Tuning a minibinder against a HEAT repeat protein

The surface this binder covers is a mostly helical face of a HEAT repeat domain-containing protein from Lachnospiraceae. One stretch of that face offers two tyrosines and a histidine among polar side chains, while the other offers a leucine and a valine bordered by asparagines and glutamates.

Target sequence: MALAGDSDKEVRVAAIKGLGKLSENEDALNTLVNMEEDSDADIREAVVTALGDATGSYVETQLSYCLGHEKDPKVLEAARNSLKKIRGEA

Starting binder, 90 residues: GKLKIDLKTLENMSFKDLKKMAEKPAAGIVLFDYDKGVSLEIPIPESDYDDFEYVLKKIMEFEKKNKIEKLSSKTVFNIFRLYDLLKKKQ

A model of the two together, with the target as the first chain:
């Protein structure tokens, strides 16, 4: 199968959210970072949202880097919300 | 001293490799791009305050100066990881 449908996207989004909660796991963080450059803006939005649930000071900086290079308005909004979440809980 | 590494080697490093590299204190990181013949220098201040905005600024200035649209997400992630590891050693 070369392409995933909308239900496959929903499964991918759910998996991405789970990876954010496993942020101390090196493989989970690597998987999220590898997906930051996904061609699908919905996937990129899920990744930056999941990074907002992750722990670690460098996660905030990774989000800021994404914000500086991202062009899709909904991904930008999600990244801003994740940054507020990390900063507001400090 | 300063820790010196090329960007391509850094991109391919695991977190375990990064931790081993960061075992020695360093006053800064020098990241070489041998293809372009340029380097990115990130001094590591001795303050207790963690401000990764400084590292982000250094990366984005390097990109602009050298006409690099975007470093890979994994390279940038490993820069932040390495900086965090070295900062904690101070």
């Amino acid at each position: 199968m070369a392409l995933a449908g909308d239900s496959d996207k929903e499964v991918r989004v759910a998996a991405i959210k789970g990876l954010g909660k496993l942020s101390e796991n090196e493989d989970a963080l690597n998987t999220l970072v590898n997906m930051e450059e996904d061609s699908d803006a919905d996937i990129r939005e899920a990744v930056v949202t999941a990074l907002g649930d992750a722990t670690g000071s460098y996660v905030e900086t990774q989000l800021s880097y994404c914000l500086g290079h991202e062009k899709d308005p909904k991904v930008l909004e999600a990244a801003r919300n994740s940054l507020k979440k990390i900063r507001g809980e400090a | 001293g300063k820790l010196k590494i090329d960007l391509k080697t850094l991109e391919n490093m695991s977190f375990k490799d990064l931790k081993k590299m960061a075992e020695k204190p360093a006053a800064g990181i020098v990241l070489f791009d041998y293809d372009k013949g340029v380097s990115l220098e990130i001094p590591i201040p001795e303050s207790d305050y963690d401000d990764f905005e400084y590292v982000l600024k250094k990366i984005m200035e390097f990109e602009k100066k050298n006409k690099i649209e975007k470093l890979s997400s994994k390279t940038v992630f490993n820069i932040f990881r390495l900086y965090d590891l070295l900062k904690k050693k101070q």

At the start, the binder's third helix lies along target Ser57, Thr61, Ser64, Tyr65 and His69. A loop leads into its fourth helix, which covers target Tyr58 and Gln62 and reaches across to Leu29, Val33, Glu36 and Glu37. Every structure and binding change described here is computed by a model, not measured. Each mutant is built on, and compared with, the best design so far, called the parent.

In simulations of the complex, the K70N/R81A mutant is predicted to bind less favorably than the parent. Binder Lys70, in the loop, forms a salt bridge with target Glu37 and rests against Tyr65 and His69. Binder Arg81, on the fourth helix, hydrogen bonds to target Asn30 and touches Tyr58. Shorter, uncharged replacements probably give up some of this, but the mutant has no reliable pose and neither edit can be blamed alone.

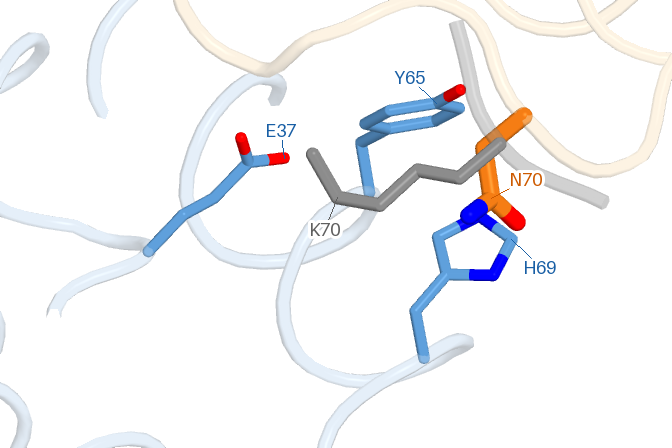
K70N beside target Glu37, Tyr65 and His69, with the old side chain gray, the new one orange and target residues blue. Only one of the repeated predictions is pictured each time, with dashes for its possible hydrogen bonds; the text follows the consensus of the predictions, so the two can differ.

The complex formed with the binder bearing E63K is predicted to be far looser than the parent's. From the third helix, binder Glu63 hydrogen bonds to target Tyr65 and His69. Lysine reverses the charge and cannot accept hydrogen bonds, a plausible cause, although the model cannot place this mutant with confidence.

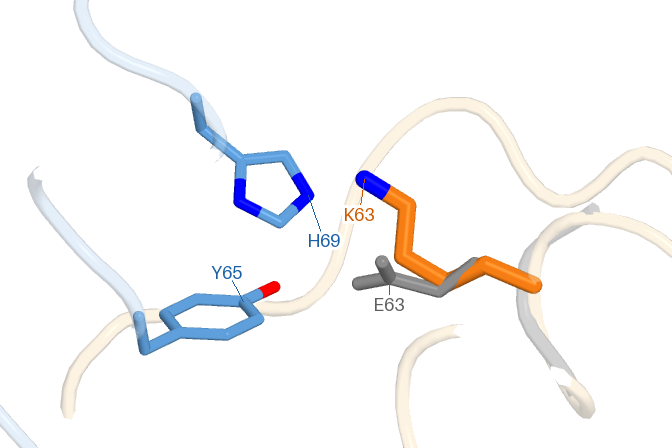
E63K, laid onto the parent's pose, with target Tyr65 and His69.

When introduced into this binder, F77S is expected to impair binding severely. Binder Phe77, on the fourth helix, sits among target Leu29, Val33, Tyr58 and Gln62. No dependable pose emerges with serine, which is presumably too small and polar to cover this largely hydrophobic patch.

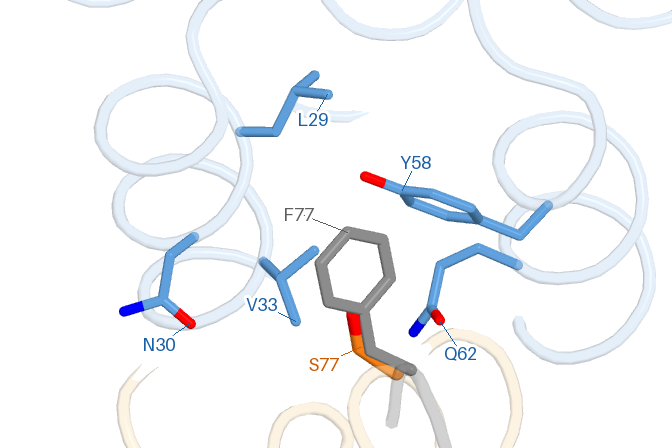
F77S with target Leu29, Asn30, Val33, Tyr58 and Gln62.

Put simply, E63A makes the modelled binder stick much less tightly. Alanine has no side-chain group to bond with target Tyr65 and His69, and the docking is again uncertain. Because this edit adds no positive charge, it suggests that losing the glutamate is costly in itself.

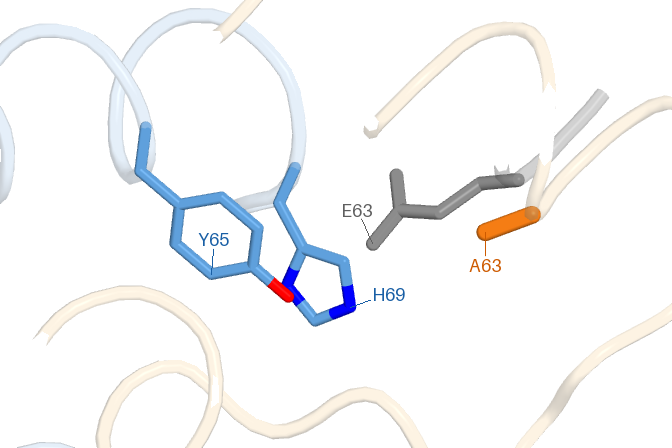
E63A with target Tyr65 and His69.

Here is the prediction for S73Y: binding is sharply up. Binder Ser73, early in the fourth helix, hydrogen bonds to target Glu36 and Glu37. Tyrosine gives up those side-chain bonds but still touches both residues and keeps the backbone bonds to target Glu37 and Gln62. It also lies against target Tyr65 and Cys66 and hydrogen bonds to target Glu70, so the ring appears to fill space that serine cannot reach. Next door, binder Lys74 gains a bond to target Asn34. This mutant becomes the parent.

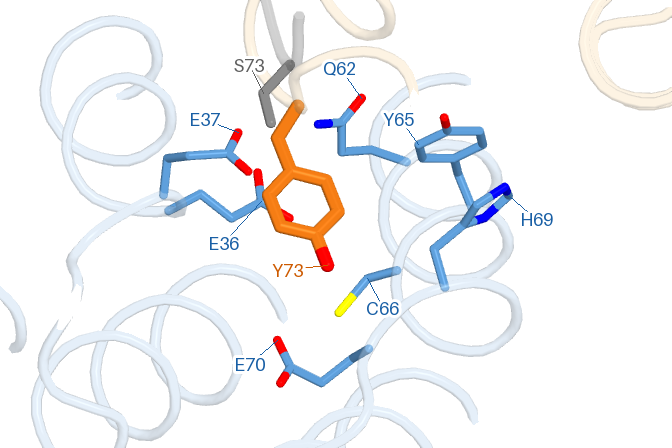
S73Y with target Glu36, Glu37, Gln62, Tyr65, Cys66, His69 and Glu70.

So, L71R versus the new parent: the mutant is predicted to bind far more weakly. Binder Leu71, in the loop, bonds to target Tyr65 through its backbone, and arginine does the same. Elsewhere, binder Glu63 stops packing against target His69 and binder Lys74 loses target Asn34, while binder Leu56 gains contact with target Ser64. A charged side chain may unsettle the loop, but these shifts do not clearly explain so large a drop.

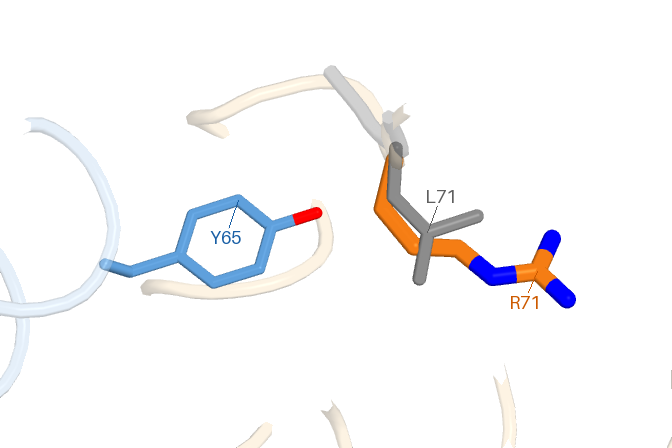
L71R with target Tyr65.

In simulations, the F52M/F77Y mutant is predicted to bind more favorably than the parent. On the third helix, binder Met52 keeps the phenylalanine's contacts with target Ser57 and Thr61, though not Tyr58. Binder Tyr77 preserves the ring's packing and adds a hydrogen bond to target Glu26, while binder Arg81 loses its bond to target Asn30. The new hydroxyl may help, but the two edits' contributions cannot be separated. Both are carried forward.

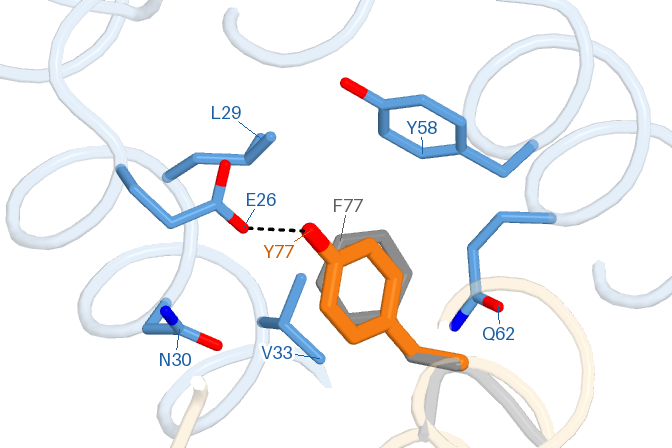
F77Y with target Glu26, Leu29, Asn30, Val33, Tyr58 and Gln62.

With V76A, the computed complex is likely tighter than the parent's. Valine and alanine at this fourth-helix position both touch target Tyr65, so the differences lie elsewhere. Binder Met52 now reaches target Tyr58, binder Leu56 meets target Ser64, and the backbone of binder Glu69 bonds to target His69, although binder Glu63 no longer packs against that histidine. The smaller side chain may let the binder settle closer. V76A joins the parent.

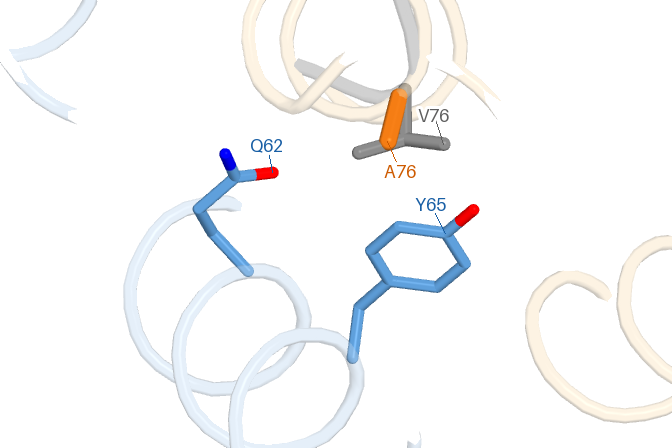
V76A with target Gln62 and Tyr65.

Introduced into this parent, K74W impairs predicted binding. Binder Lys74, on the fourth helix, hydrogen bonds to target Asn30 and Asn34, whereas tryptophan only leans on them and on Val33. Binder Arg81 regains its bond to target Asn30, but binder Leu56 and Tyr77 lose touch with target Thr61 and Leu29, respectively. The paired asparagines seem better served by a flexible donor than by a bulky ring.

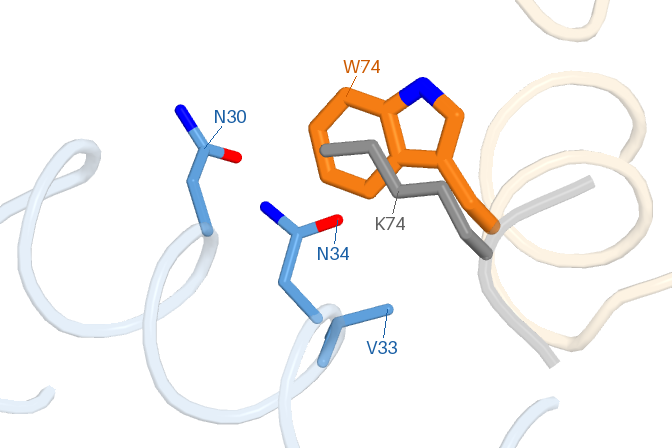
K74W with target Asn30, Val33 and Asn34.

Put simply, E69Q is expected to leave the binder sticking about as before. Binder Glu69, in the loop, has a salt bridge to target Lys71 and a backbone bond to target His69. Glutamine keeps only the backbone bond, which suggests that the salt bridge adds little. With no gain, the parent stays.

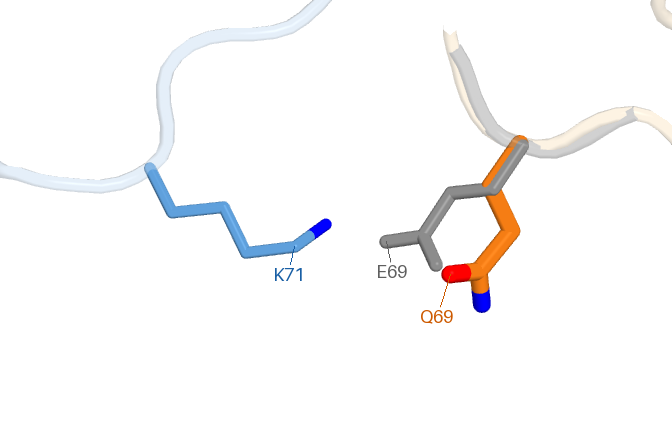
E69Q with target Lys71.

The prediction for E69P/L71I is that binding is flat. Binder Pro69 loses the salt bridge and the backbone bond and only grazes target His69, while binder Ile71 keeps leucine's backbone bond to target Tyr65. Binder Met60 and Lys70 also slip off target His69 and Tyr65, respectively. The interface apparently absorbs these losses, at least with an aliphatic residue still at binder position 71. Neither edit is kept.

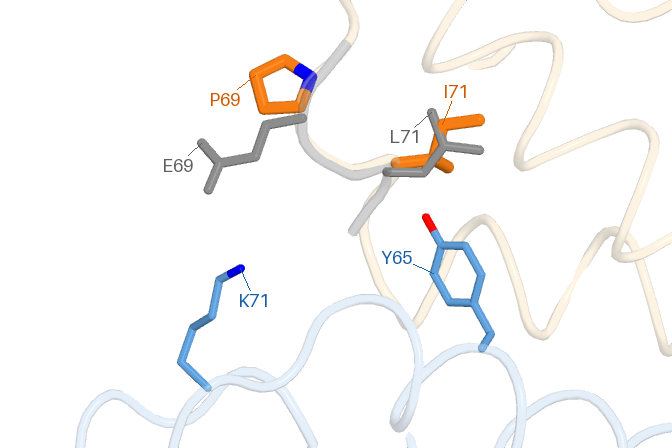
E69P/L71I with target Tyr65 and Lys71.

So, D50N/Y77R versus the parent: the mutant is predicted to bind far more weakly. Binder Asp50, in a loop, only brushes target Ser57, and asparagine makes no steady contact. Binder Arg77 bonds to target Asn30 and still touches Val33, but abandons Leu29, Tyr58 and Gln62. Binder Lys74 loses both asparagine bonds and binder Leu56 leaves target Thr61, though binder Ile59 gains target Tyr65. Losing the ring is the likelier cause, in line with F77S, but D50N may contribute.

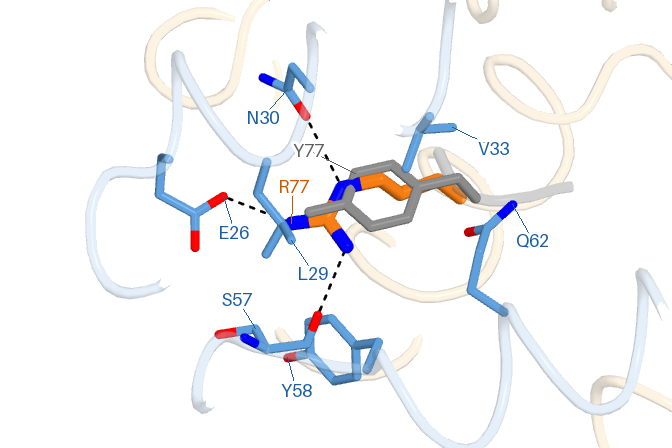
Y77R with target Glu26, Leu29, Asn30, Val33, Ser57, Tyr58 and Gln62.

In simulations of the complex, the Y73Q mutant is predicted to bind much less favorably than the parent. Binder Gln73 keeps the backbone bonds, still touches target Glu36, Glu37 and Tyr65, and adds a bond to Gln62. However, it misses target Cys66 and Glu70, and binder Met60 and Glu69 lose contacts around target His69. Serine and glutamine both fall well short of tyrosine, suggesting that this site rewards the ring's bulk and reach over hydrogen bonding alone.

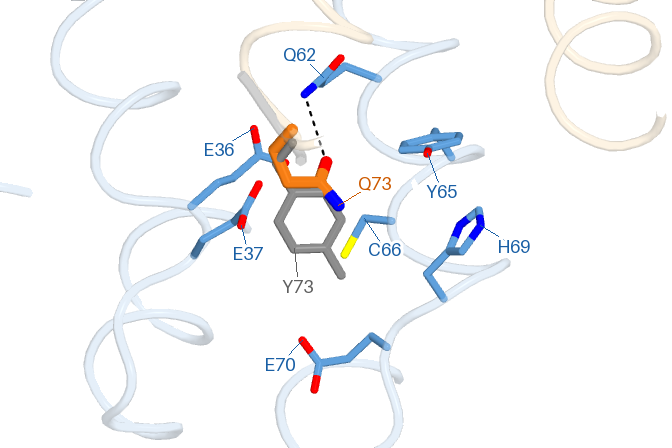
Y73Q with target Glu36, Glu37, Gln62, Tyr65, Cys66, His69 and Glu70.

The modelled complex bearing E69V is about as tight as the parent's. Valine drops the salt bridge to target Lys71 and retains the bond to target His69, as one would expect of a bond made by the backbone. The parent is unchanged.

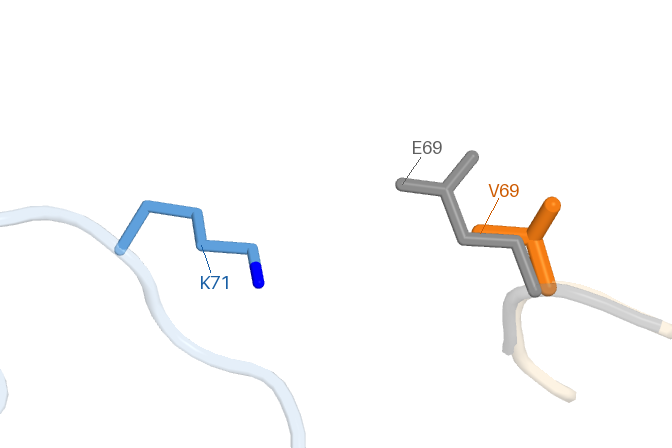
E69V with target Lys71.

When introduced into the parent, E63M is predicted to impair binding greatly. Methionine roughly matches glutamate in length but cannot reproduce its hydrogen bonds to target Tyr65 and His69. The model gives no trustworthy pose, so it is only an inference that filling the space is not enough.

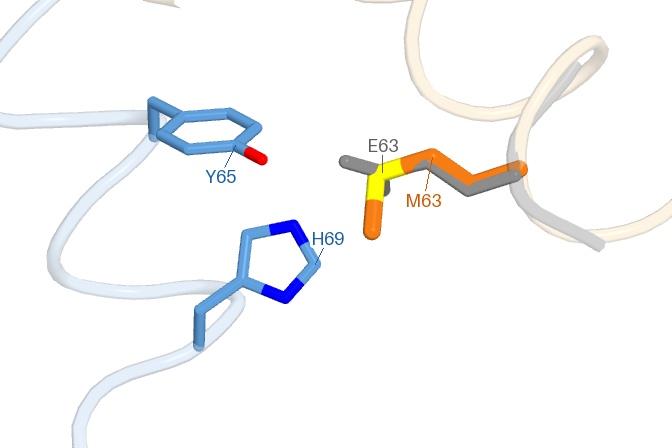
E63M, laid onto the parent's pose, with target Tyr65 and His69.

In plain terms, D50Y leaves the modelled binder sticking much as it did. Where binder Asp50 hardly reaches target Ser57, tyrosine forms a hydrogen bond with it, while binder Leu56 loses contact with target Ser64. The changes may cancel, or a bond at the rim, in competition with water, may be worth little. The edit is not kept.

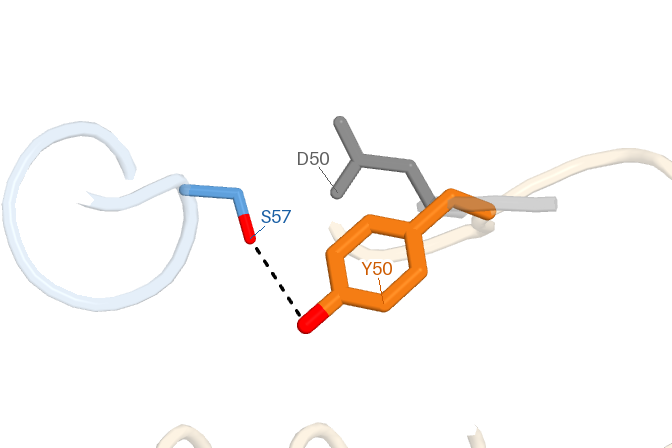
D50Y with target Ser57.

Here is the call for E69A: predicted binding is flat, and the parent stays. Alanine cannot pair with target Lys71 as glutamate does, yet the backbone still bonds to target His69. That a methyl group serves about as well suggests that the target asks little of this side chain.

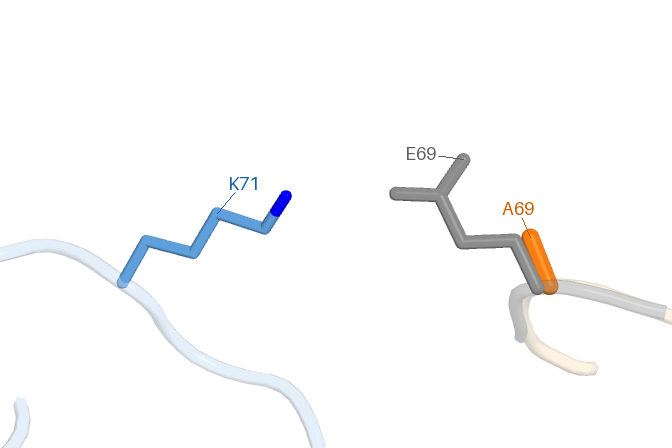
E69A with target Lys71.

Set against the parent, L71K is expected to bind far more weakly. Binder Lys71 loses leucine's backbone bond to target Tyr65 and only skims Glu37. Its loop neighbors let go too: binder Glu69 loses target His69 and Lys71, and binder Lys70 loses its salt bridge to target Glu37, although binder Tyr73 gains contact with target His69. Since arginine also does badly and isoleucine is tolerated alongside E69P, a hydrophobic side chain may be what supports this loop.

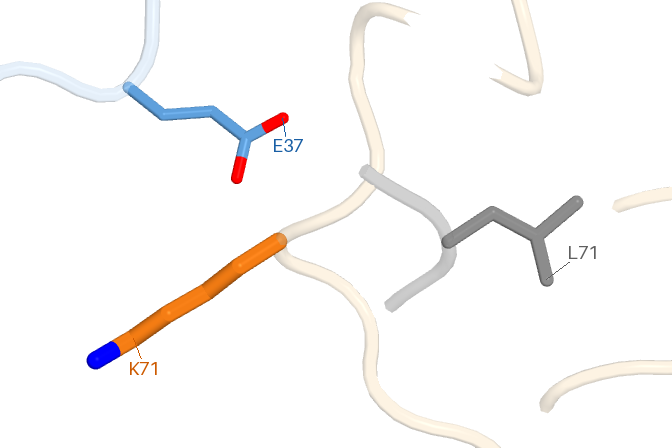
L71K, with the parent laid onto the mutant's pose, beside target Glu37.

In simulations, the E63F mutant is predicted to bind far less favorably than the parent. Phenylalanine could in principle stack with target Tyr65 or His69, but it lacks the oxygens through which binder Glu63 bonds to them, and no convincing pose is found. As with lysine, alanine and methionine, the missing carboxylate is the simplest explanation.

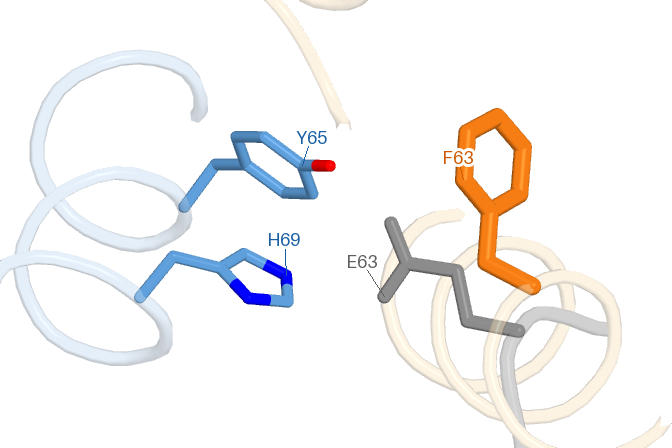
E63F, laid onto the parent's pose, with target Tyr65 and His69.

The best design overall carries F52M/S73Y/V76A/F77Y. It is predicted to bind far better than the starting binder, and its interface is modelled with confidence.

Final binder: GKLKIDLKTLENMSFKDLKKMAEKPAAGIVLFDYDKGVSLEIPIPESDYDDMEYVLKKIMEFEKKNKIEKLSYKTAYNIFRLYDLLKKKQ

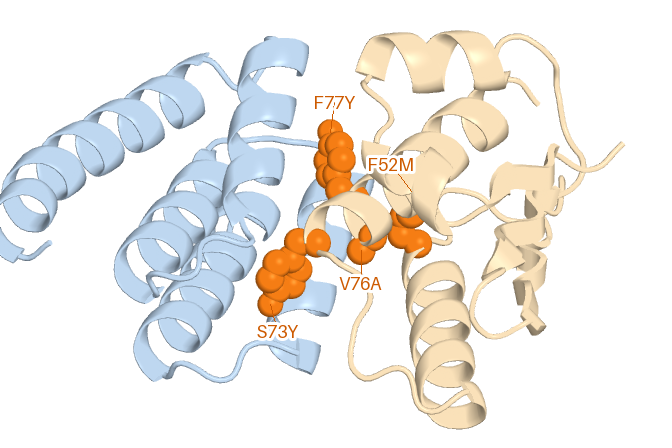
The whole final complex, with the target pale blue, the binder pale orange and side chains that differ from the start as orange spheres.

The predictions favor a binder that surrounds target Tyr65 and covers the nearby hydrophobic patch. They favor glutamate at binder position 63, bonding to target Tyr65 and His69, and tyrosine at binder position 73, reaching target Cys66 and Glu70. Binder position 77 calls for an aromatic ring against target Leu29, Val33, Tyr58 and Gln62. Tyrosine there does well together with binder Met52, although its bond to target Glu26 is absent from the final model. In supporting roles, the binder fares better with alanine than valine at 76, with lysine than tryptophan at 74, and with an aliphatic residue at 71.

The changes to avoid in the binder are removing the carboxylate at 63, trading the ring at 73 or 77 for a nonaromatic polar side chain, placing a positive charge at 71, and shortening Lys70 and Arg81 together. Binder position 69 tolerates every replacement tried, and a new hydrogen bond from position 50 brings no predicted gain, so these outlying contacts appear to matter much less than the fit around target Tyr65 and the hydrophobic patch.